# Minibinder substitutions against a Donghicola DUF4440 domain-containing protein

Target sequence: MSIEDDRWRDEIEFWLSPSSFCKLRVAKDAVMVLPQARGIVHGADVLSVLGDADRWDQVSFSDEISLEHGDCFVLAYEARAEAEGRVYRALCSSTYCRSGDRWQMIAHHRNALD

Starting binder sequence: MRYTLEVRVRPEGKHPRAVAMAKNLTLEEAERFAREIREELPEHLPEGDYTVEFDLYEDDPDRPLVVLRASFPLTIRRR

A model of the two together, with the target as the first chain:
């Protein structure tokens, strides 16, 4: 599997299992920009800002763009996520950086579409 | 039995990438999800030649087993 494929699978896991993803795959110094009352989140708060109530049952991505630059990998996409009859759409980006033998998310942005 | 459906897109000459996933599906729900993705993909892909890959596997947290793999070509031309 390629580095790009692994990052897109990481991004899917972020949407489908955000609580565990944030604890295991998000860097402690990461920054997230999330819609509505959550806003800009950084520091230790990024590890717990998304819990089990924020998980989705399915997600699809469109308009995908990826960029590899040094030890970092940037994803940009439109997401469509669904759970229990709820539908959510957003324009998103995420940045992953390699630290040793693992990749961690260091930035994420969701701009909700309504 | 519950299933997971993963959808990947392989641009010609490049590695595939995951573009969609749905978990906890019955077979009927998996067929519907696959149909919806297949109908939507052409509207969102840039011009080019692709192979679209579908993997259906049983929801087994320890040992997921691929029970069906399907693929089809998709050509996108914009004018």
């Amino acid at each position: 599997m390629s580095i790009e494929d692994d990052r897109w699978r990481d991004e899917i896991e972020f949407w489908l299992s955000p609580s565990s993803f944030c604890k295991l795959r998000v860097a402690k110094d990461a920054v997230m920009v999330l819609p509505q009352a959550r806003g800009i989140v950084h520091g230790a708060d990024v590890l717990s800002v998304l819990g089990d109530a924020d998980r989705w049952d399915q997600v699809s991505f469109s308009d995908e763009i990826s960029l590899e630059h040094g030890d970092c990998f940037v994803l940009a996409y439109e997401a469509r996520a669904e759970a229990e009859g709820r539908v959510y759409r957003a324009l998103c980006s995420s940045t992953y950086c390699r630290s040793g033998d693992r990749w961690q998310m260091i930035a994420h942005h969701r701009n909700a579409l309504d | 039995m519950r299933y997971t459906l993963e959808v990947r897109v392989r641009p010609e000459g490049k590695h595939p990438r995951a573009v969609a996933m749905a978990k906890n599906l019955t077979l009927e729900e998996a067929e519907r999800f696959a149909r919806e993705i297949r109908e939507e993909l052409p509207e969102h892909l840039p011009e080019g030649d692709y192979t679209v890959e579908f993997d259906l596997y049983e929801d087994d947290p320890d040992r997921p087993l691929v029970v069906l793999r399907a693929s089809f070509p998709l050509t996108i031309r914009r004018r």

All structures and binding effects described here are computed predictions, not experimental findings.

## 1. R17->A + A18->V

Both positions lie in the binder's second strand. R17 rests on target W8 and forms a salt bridge with target E64, while A18 hydrogen-bonds through its backbone to target D5.

Carrying these substitutions, the binder is predicted to interact far more weakly than the starting design, which remains the template. No reliable pose emerges. Alanine can replace neither the reach nor the charge of arginine, a plausible cause, though the substitutions are not tested separately.

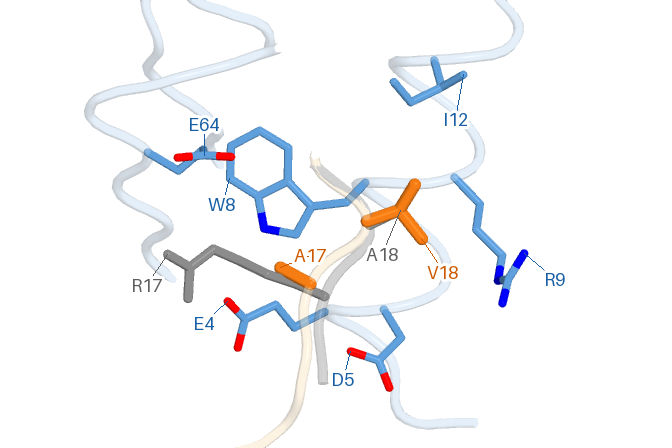
R17->A + A18->V near target D5, W8 and E64, with old side chains in gray, new ones in orange and target residues in blue. Each close-up shows one of several predicted models, with close polar atoms joined by dashes; the discussion ignores those that don't recur across predictions.

## 2. E6->D + M21->I

Binder E6, in the first strand, forms a salt bridge with target R9. Binder M21, in the second, lies against target I12 and L16 and pairs its backbone with target V59.

The predictions mark this variant as probably a much worse binder, and the template stays. Its placement is uncertain. Aspartate may be too short for the salt bridge, or branched isoleucine may fit less well than flexible methionine.

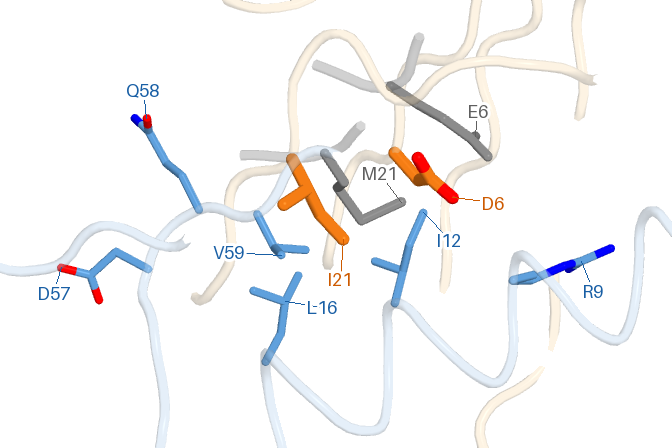
E6->D + M21->I with target R9, I12, L16 and V59.

## 3. R17->K + H44->Y

Binder R17 contacts target W8 and E64, and H44, in the binder's helix, sits against target S62.

In predicted binding, the template has a large advantage and is kept. The variant finds no dependable pose. Lysine preserves the charge but lacks arginine's flat guanidinium group, and tyrosine is bulkier than histidine; either could matter.

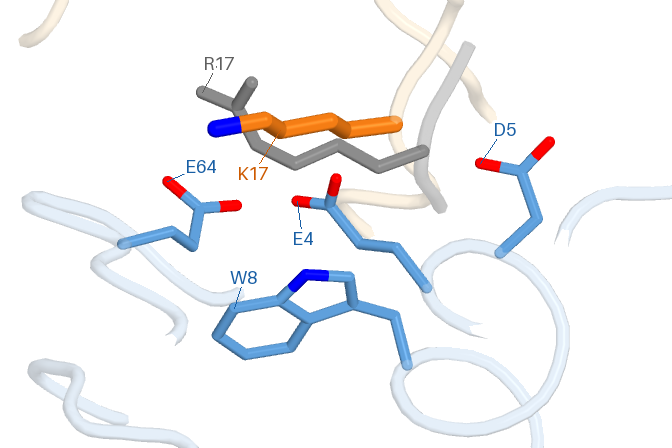
R17->K with target E4, D5, W8 and E64.

## 4. V19->T + E36->Q

Binder V19, in the second strand, pairs its backbone with target F61. Binder E36, in the helix, has no steady target contact.

This variant's modelled interaction is far stronger, and it becomes the template. T19 keeps the pairing and adds hydrogen bonds to target E64 and the F61 backbone. Q36 brushes target Q58, R80 and E82. Binder A18 now meets target W8 and R9, and binder R8 meets target D5. Threonine keeps valine's strand-friendly shape while offering a hydroxyl to polar neighbors, which likely helps, though removing a negative charge near target E82 may contribute too.

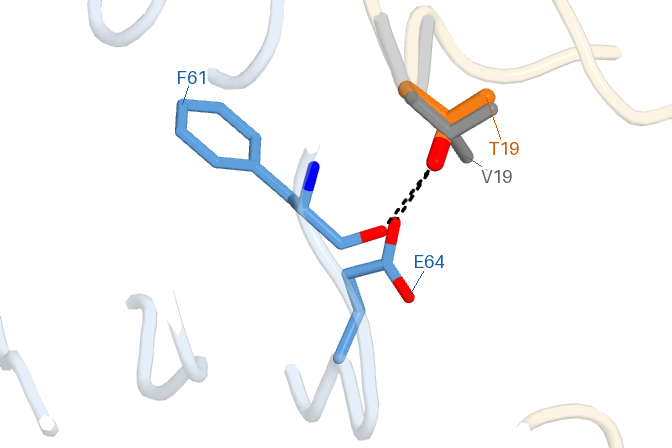
V19->T with target F61 and E64.

## 5. P16->E + H44->F

Binder P16, in the loop before the second strand, grazes target S2 and D5. Binder H44 touches target S62.

The variant is expected to be a much worse binder and is set aside. It has no trustworthy pose. Glutamate may loosen the loop and bring unwelcome charge near target D5. This is also the second setback involving a large aromatic ring at binder position 44, although neither was tested alone.

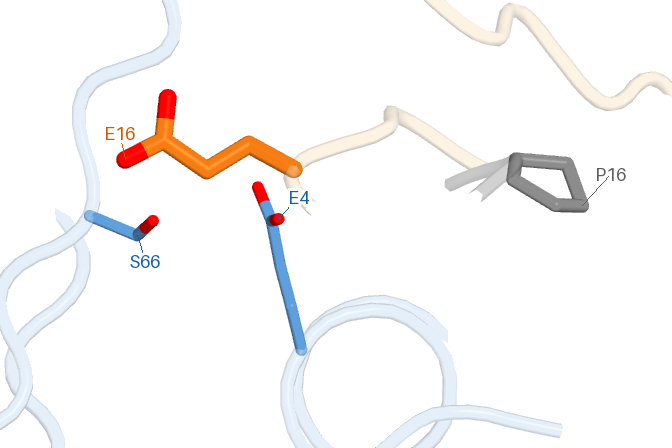
P16->E near target E4 and S66, with the variant laid onto the template's pose.

## 6. A18->V + K23->R

Binder A18 hydrogen-bonds to target D5 and touches target W8 and R9. Further along the strand, K23 forms a salt bridge with target E13, leans on target L16 and pairs its backbone with target D57.

Predicted binding favors the variant, which becomes the template. Both positions keep their contacts; V18 also reaches target I12, and R23 adds a hydrogen bond to target S17. Binder R8 loses its packing and salt bridge with target D5. Fuller nonpolar packing and arginine's extra hydrogen-bonding capacity may both help. Since A18->V is accepted here, R17->A looks the likelier problem in variant 1.

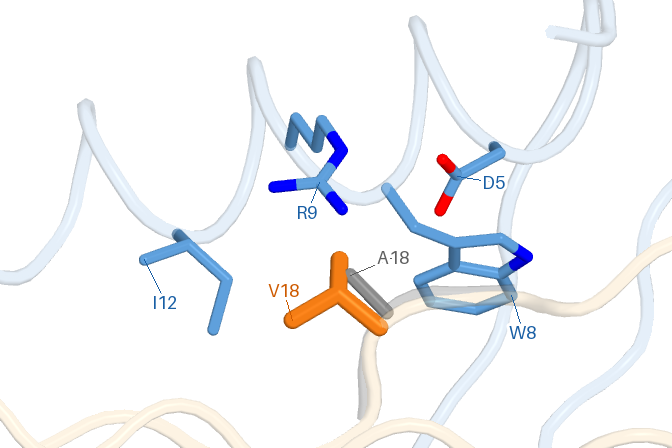
A18->V with target D5, W8, R9 and I12.

## 7. E6->M + E40->I

Binder E6 pairs with target R9, while E40, in the binder's helix, only skims target S60.

With these substitutions, the computed interaction is weaker, so the template stands. M6 makes only glancing contact with target R9, and I40 remains marginal. Binder R8 regains its salt bridge to target D5, and binder H44 hydrogen-bonds to target D63. These gains apparently do not offset the lost charge pair at position 6.

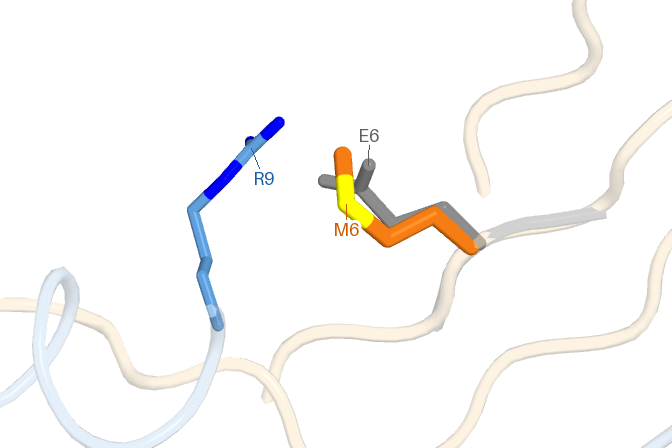
E6->M with target R9.

## 8. R17->E + V18->A

Binder R17 contacts target W8 and E64, and binder V18 nestles against target W8, R9 and I12.

The predictions point to a much worse binder, with no reliable pose, and neither substitution is kept. Glutamate would face the like charge of target E64. Earlier templates dock with alanine at position 18, so the charge reversal is the stronger suspect.

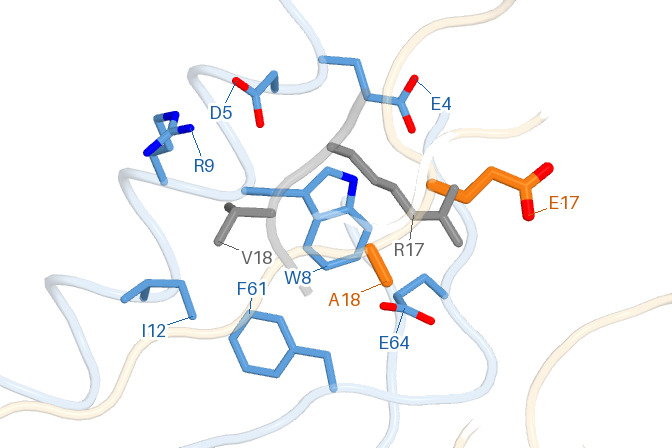
R17->E + V18->A near target W8, R9, I12 and E64, with the variant laid onto the template's pose.

## 9. R17->K + R23->E

These arginines flank the binder's second strand. R17 forms a salt bridge with target E64, while R23 forms one with target E13 and hydrogen-bonds to target S17.

The template wins the predicted comparison by a wide margin and stays. K17 still touches target W8 but switches its salt bridge to target E4. E23 keeps the backbone pairing and the contact with target L16, yet loses target E13 and S17. Repulsion from E13 probably adds to the cost of losing the original salt bridges.

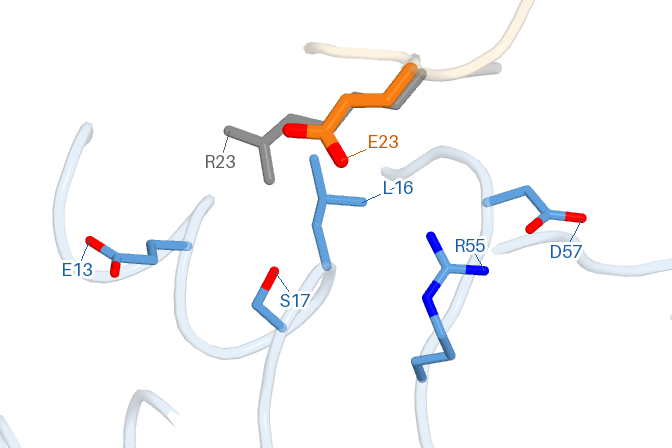
R23->E with target E13, L16, S17 and D57.

## 10. V18->A + A22->G

Binder V18 lies against target W8, R9 and I12. Binder A22, in the same strand, touches target Q58.

The modelled interaction roughly matches that of the template, which is retained. A18 keeps only its backbone hydrogen bond to target D5, and G22 grazes target D57 and Q58. In the binder's helix, F33 gains contact with target S60 and Q36 hydrogen-bonds to target R80. Lost strand packing and new helix contacts may cancel out.

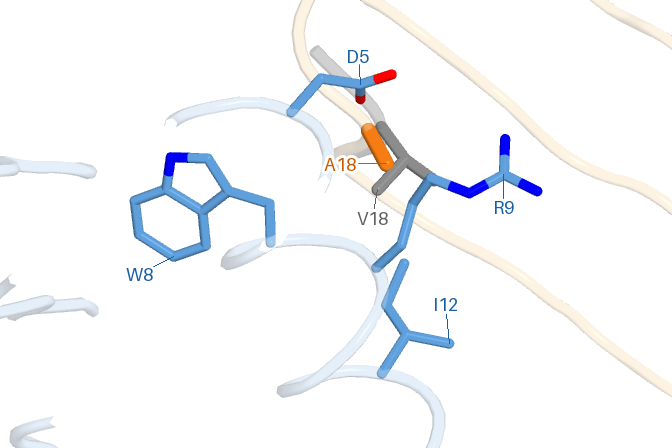
V18->A with target D5, W8, R9 and I12.

## 11. A20->Q + R23->K

Binder A20, midway along the second strand, sits against target S60. Binder R23 engages target E13, L16, S17 and D57.

This is probably a much worse binder by the predictions, and it is dropped. No dependable pose is found. Earlier templates dock with lysine at position 23, so suspicion falls mainly on glutamine, which may be too large for the space beside target S60.

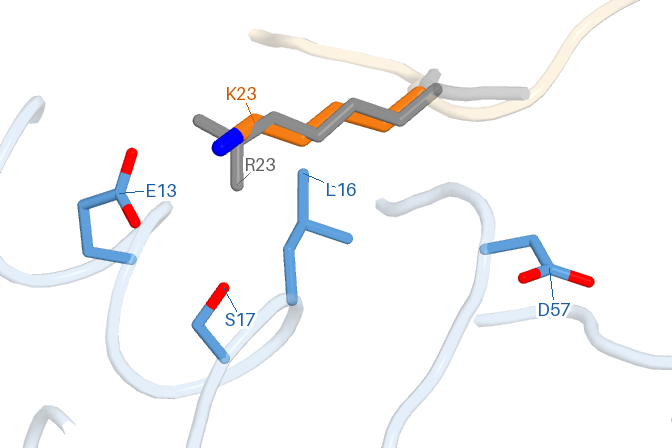
R23->K near target E13, L16, S17 and D57, with the variant laid onto the template's pose.

## 12. E6->L + M21->I

Binder E6 supplies the salt bridge to target R9, and binder M21 covers target I12 and L16.

Predicted binding lies heavily in the template's favor, so it is kept. The variant cannot be placed with confidence. Leucine cannot form the salt bridge, but losing it in variant 7 cost less and left a pose intact. That suggests isoleucine at position 21, shared with variant 2, is a poor fit.

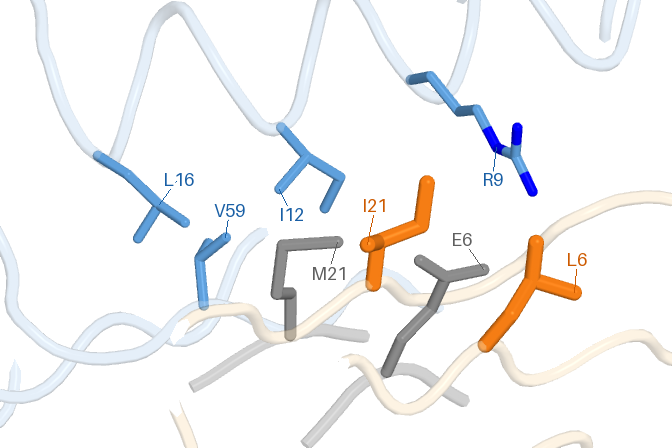
E6->L + M21->I with target R9, I12, L16 and V59.

## 13. R8->K + R23->H

Binder R8, in the first strand, sits near the like charge of target R9. Binder R23 makes side-chain polar contacts with target E13 and S17.

The variant is predicted to interact more weakly and is not adopted. K8 leaves the like-charge pairing in place. H23 holds on to target L16 and D57 but loses E13 and S17, probably because histidine is shorter and mostly uncharged.

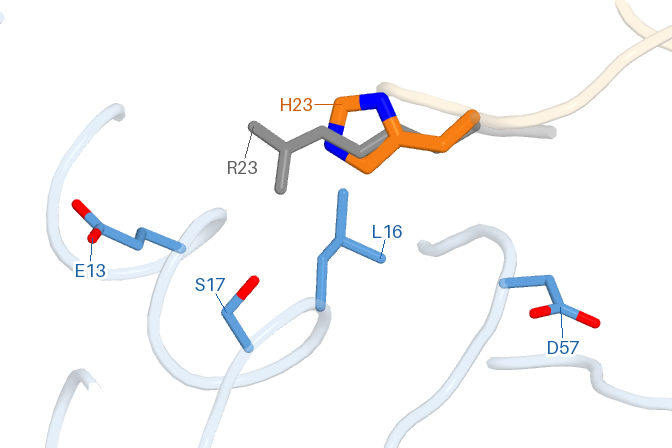
R23->H with target E13, L16, S17 and D57.

## 14. R38->L + H44->T

Both residues belong to the binder's helix. R38 has no steady target contact, and H44 rests against target S62.

The predictions indicate a probably neutral change, and the template stays. L38 remains clear of the target, while T44 preserves the contact with target S62. A compact side chain seems sufficient here, consistent with tyrosine and phenylalanine being too bulky.

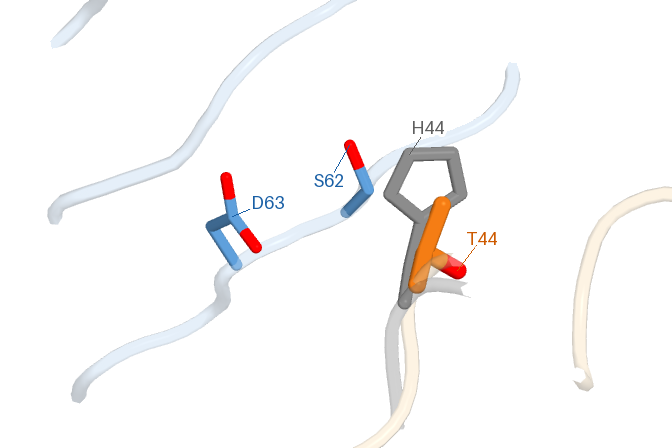
H44->T with target S62 and D63.

## 15. E6->R + R17->F

Binder E6 and R17 form salt bridges with target R9 and E64, respectively, and R17 also lies on target W8.

The template holds a large advantage in computed binding and is retained. R6 places a positive charge beside target R9. F17 touches target D5, W8 and E64 but cannot form a salt bridge. Aromatic packing apparently does not make up for disrupting both charge pairs.

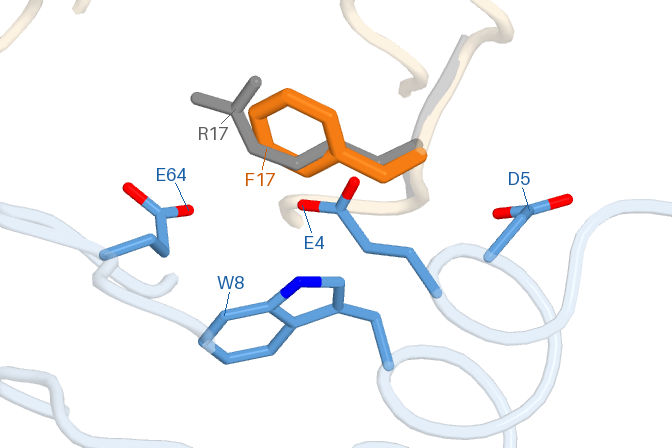
R17->F with target E4, D5, W8 and E64.

## 16. H15->R + A22->L

Binder H15, in the loop before the second strand, touches target S2. Binder A22 touches target Q58.

The variant's predicted interaction is about equal to the template's, and it is not carried forward. R15 and L22 keep the same partners. Binder R23 gains a backbone hydrogen bond to target Q58, and binder N24 and L25 meet target D57 and Q58, respectively. The contacts do not explain why these additions bring no clear benefit.

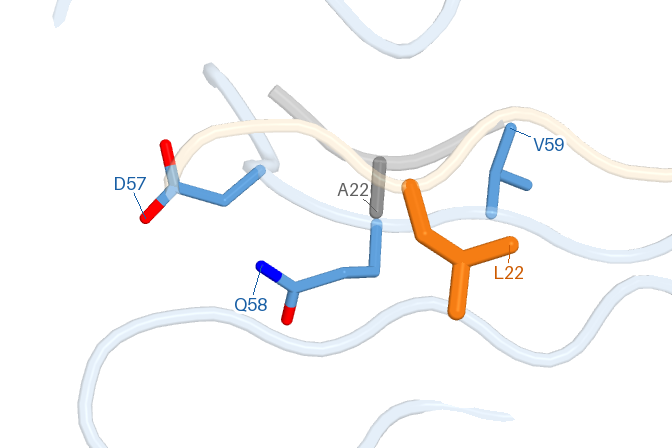
A22->L with target D57, Q58 and V59.

## 17. M1->P + A22->G

M1, at the binder's N-terminus, has no steady target contact. Binder A22 rests on target Q58.

The predictions mark this as probably a better binder, and it becomes the template. P1 stays away from the target, and G22 only brushes target D57 and Q58. Binder R32 gains a salt bridge to target E82, and binder F33 reaches target S60, as in variant 10. Glycine may let the helix settle against the target, this time with V18 still in place. Since leucine is also tolerated, glycine is not a requirement, and a contribution from proline cannot be excluded.

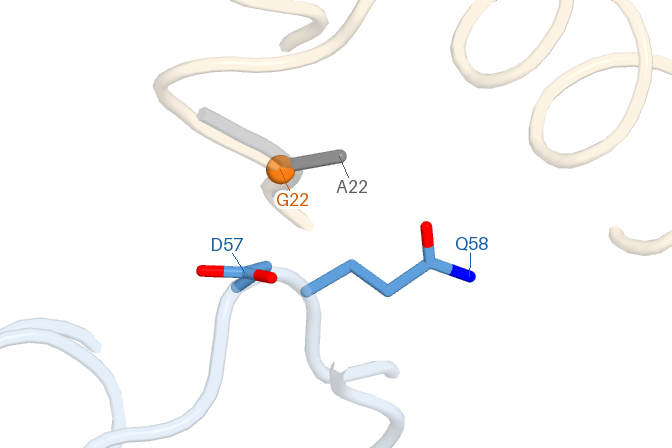
A22->G with target D57 and Q58.

## 18. E6->V + F33->M

Binder E6 pairs with target R9, while F33, in the binder's helix, spans target Q58 and S60.

In predicted binding, the advantage goes to the template, which stays. V6 makes no steady target contact, and M33 touches only target Q58. Both the missing salt bridge and the loss of the broad aromatic surface plausibly contribute.

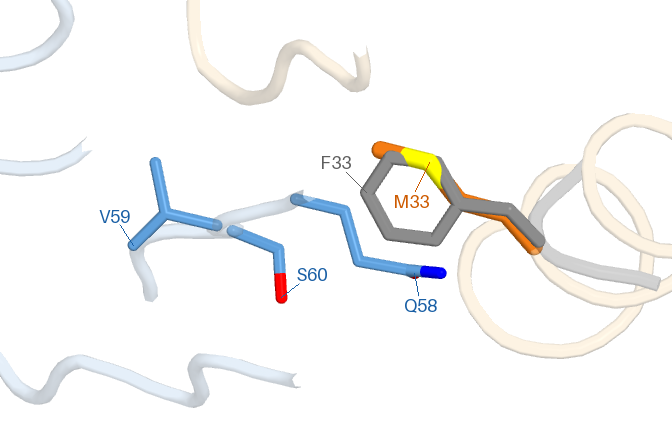
F33->M with target Q58, V59 and S60.

## The resulting design

Variant 17 is the best overall, carrying M1->P + A18->V + V19->T + A22->G + K23->R + E36->Q. It is predicted to bind far better than the starting design, with a confidently modelled interface.

Final binder sequence: PRYTLEVRVRPEGKHPRVTAMGRNLTLEEAERFARQIREELPEHLPEGDYTVEFDLYEDDPDRPLVVLRASFPLTIRRR

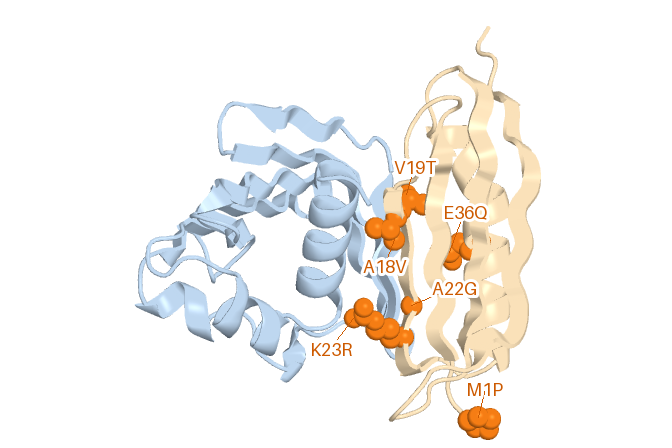
The final complex, with the target in pale blue, the binder in pale orange and side chains that differ from the start as orange spheres.

## What this target wants

The predictions favor a binder strand that pairs through positions 19, 21 and 23 with target F61, V59 and D57. Its side chains should match the neighboring surface: threonine at 19 for target E64 and the F61 backbone, valine at 18 for target W8, R9 and I12, and methionine at 21 for target I12 and L16.

They also favor long, complementary charged side chains: binder R17 for target E64, binder R23 for target E13, and binder E6 for target R9. Every variant replacing R17 or E6 is predicted to bind worse. The binder's helix adds support, with F33 against target Q58 and S60, R32 paired with target E82, and Q36 hydrogen-bonded to target R80. Binder positions 15, 22 and 38 appear more tolerant.

The predictions argue against removing or reversing the charges at binder positions 6, 17 and 23, and against isoleucine at 21, added bulk at 20, or large aromatic rings at 44. Because every variant combines substitutions, these single-position preferences remain inferences.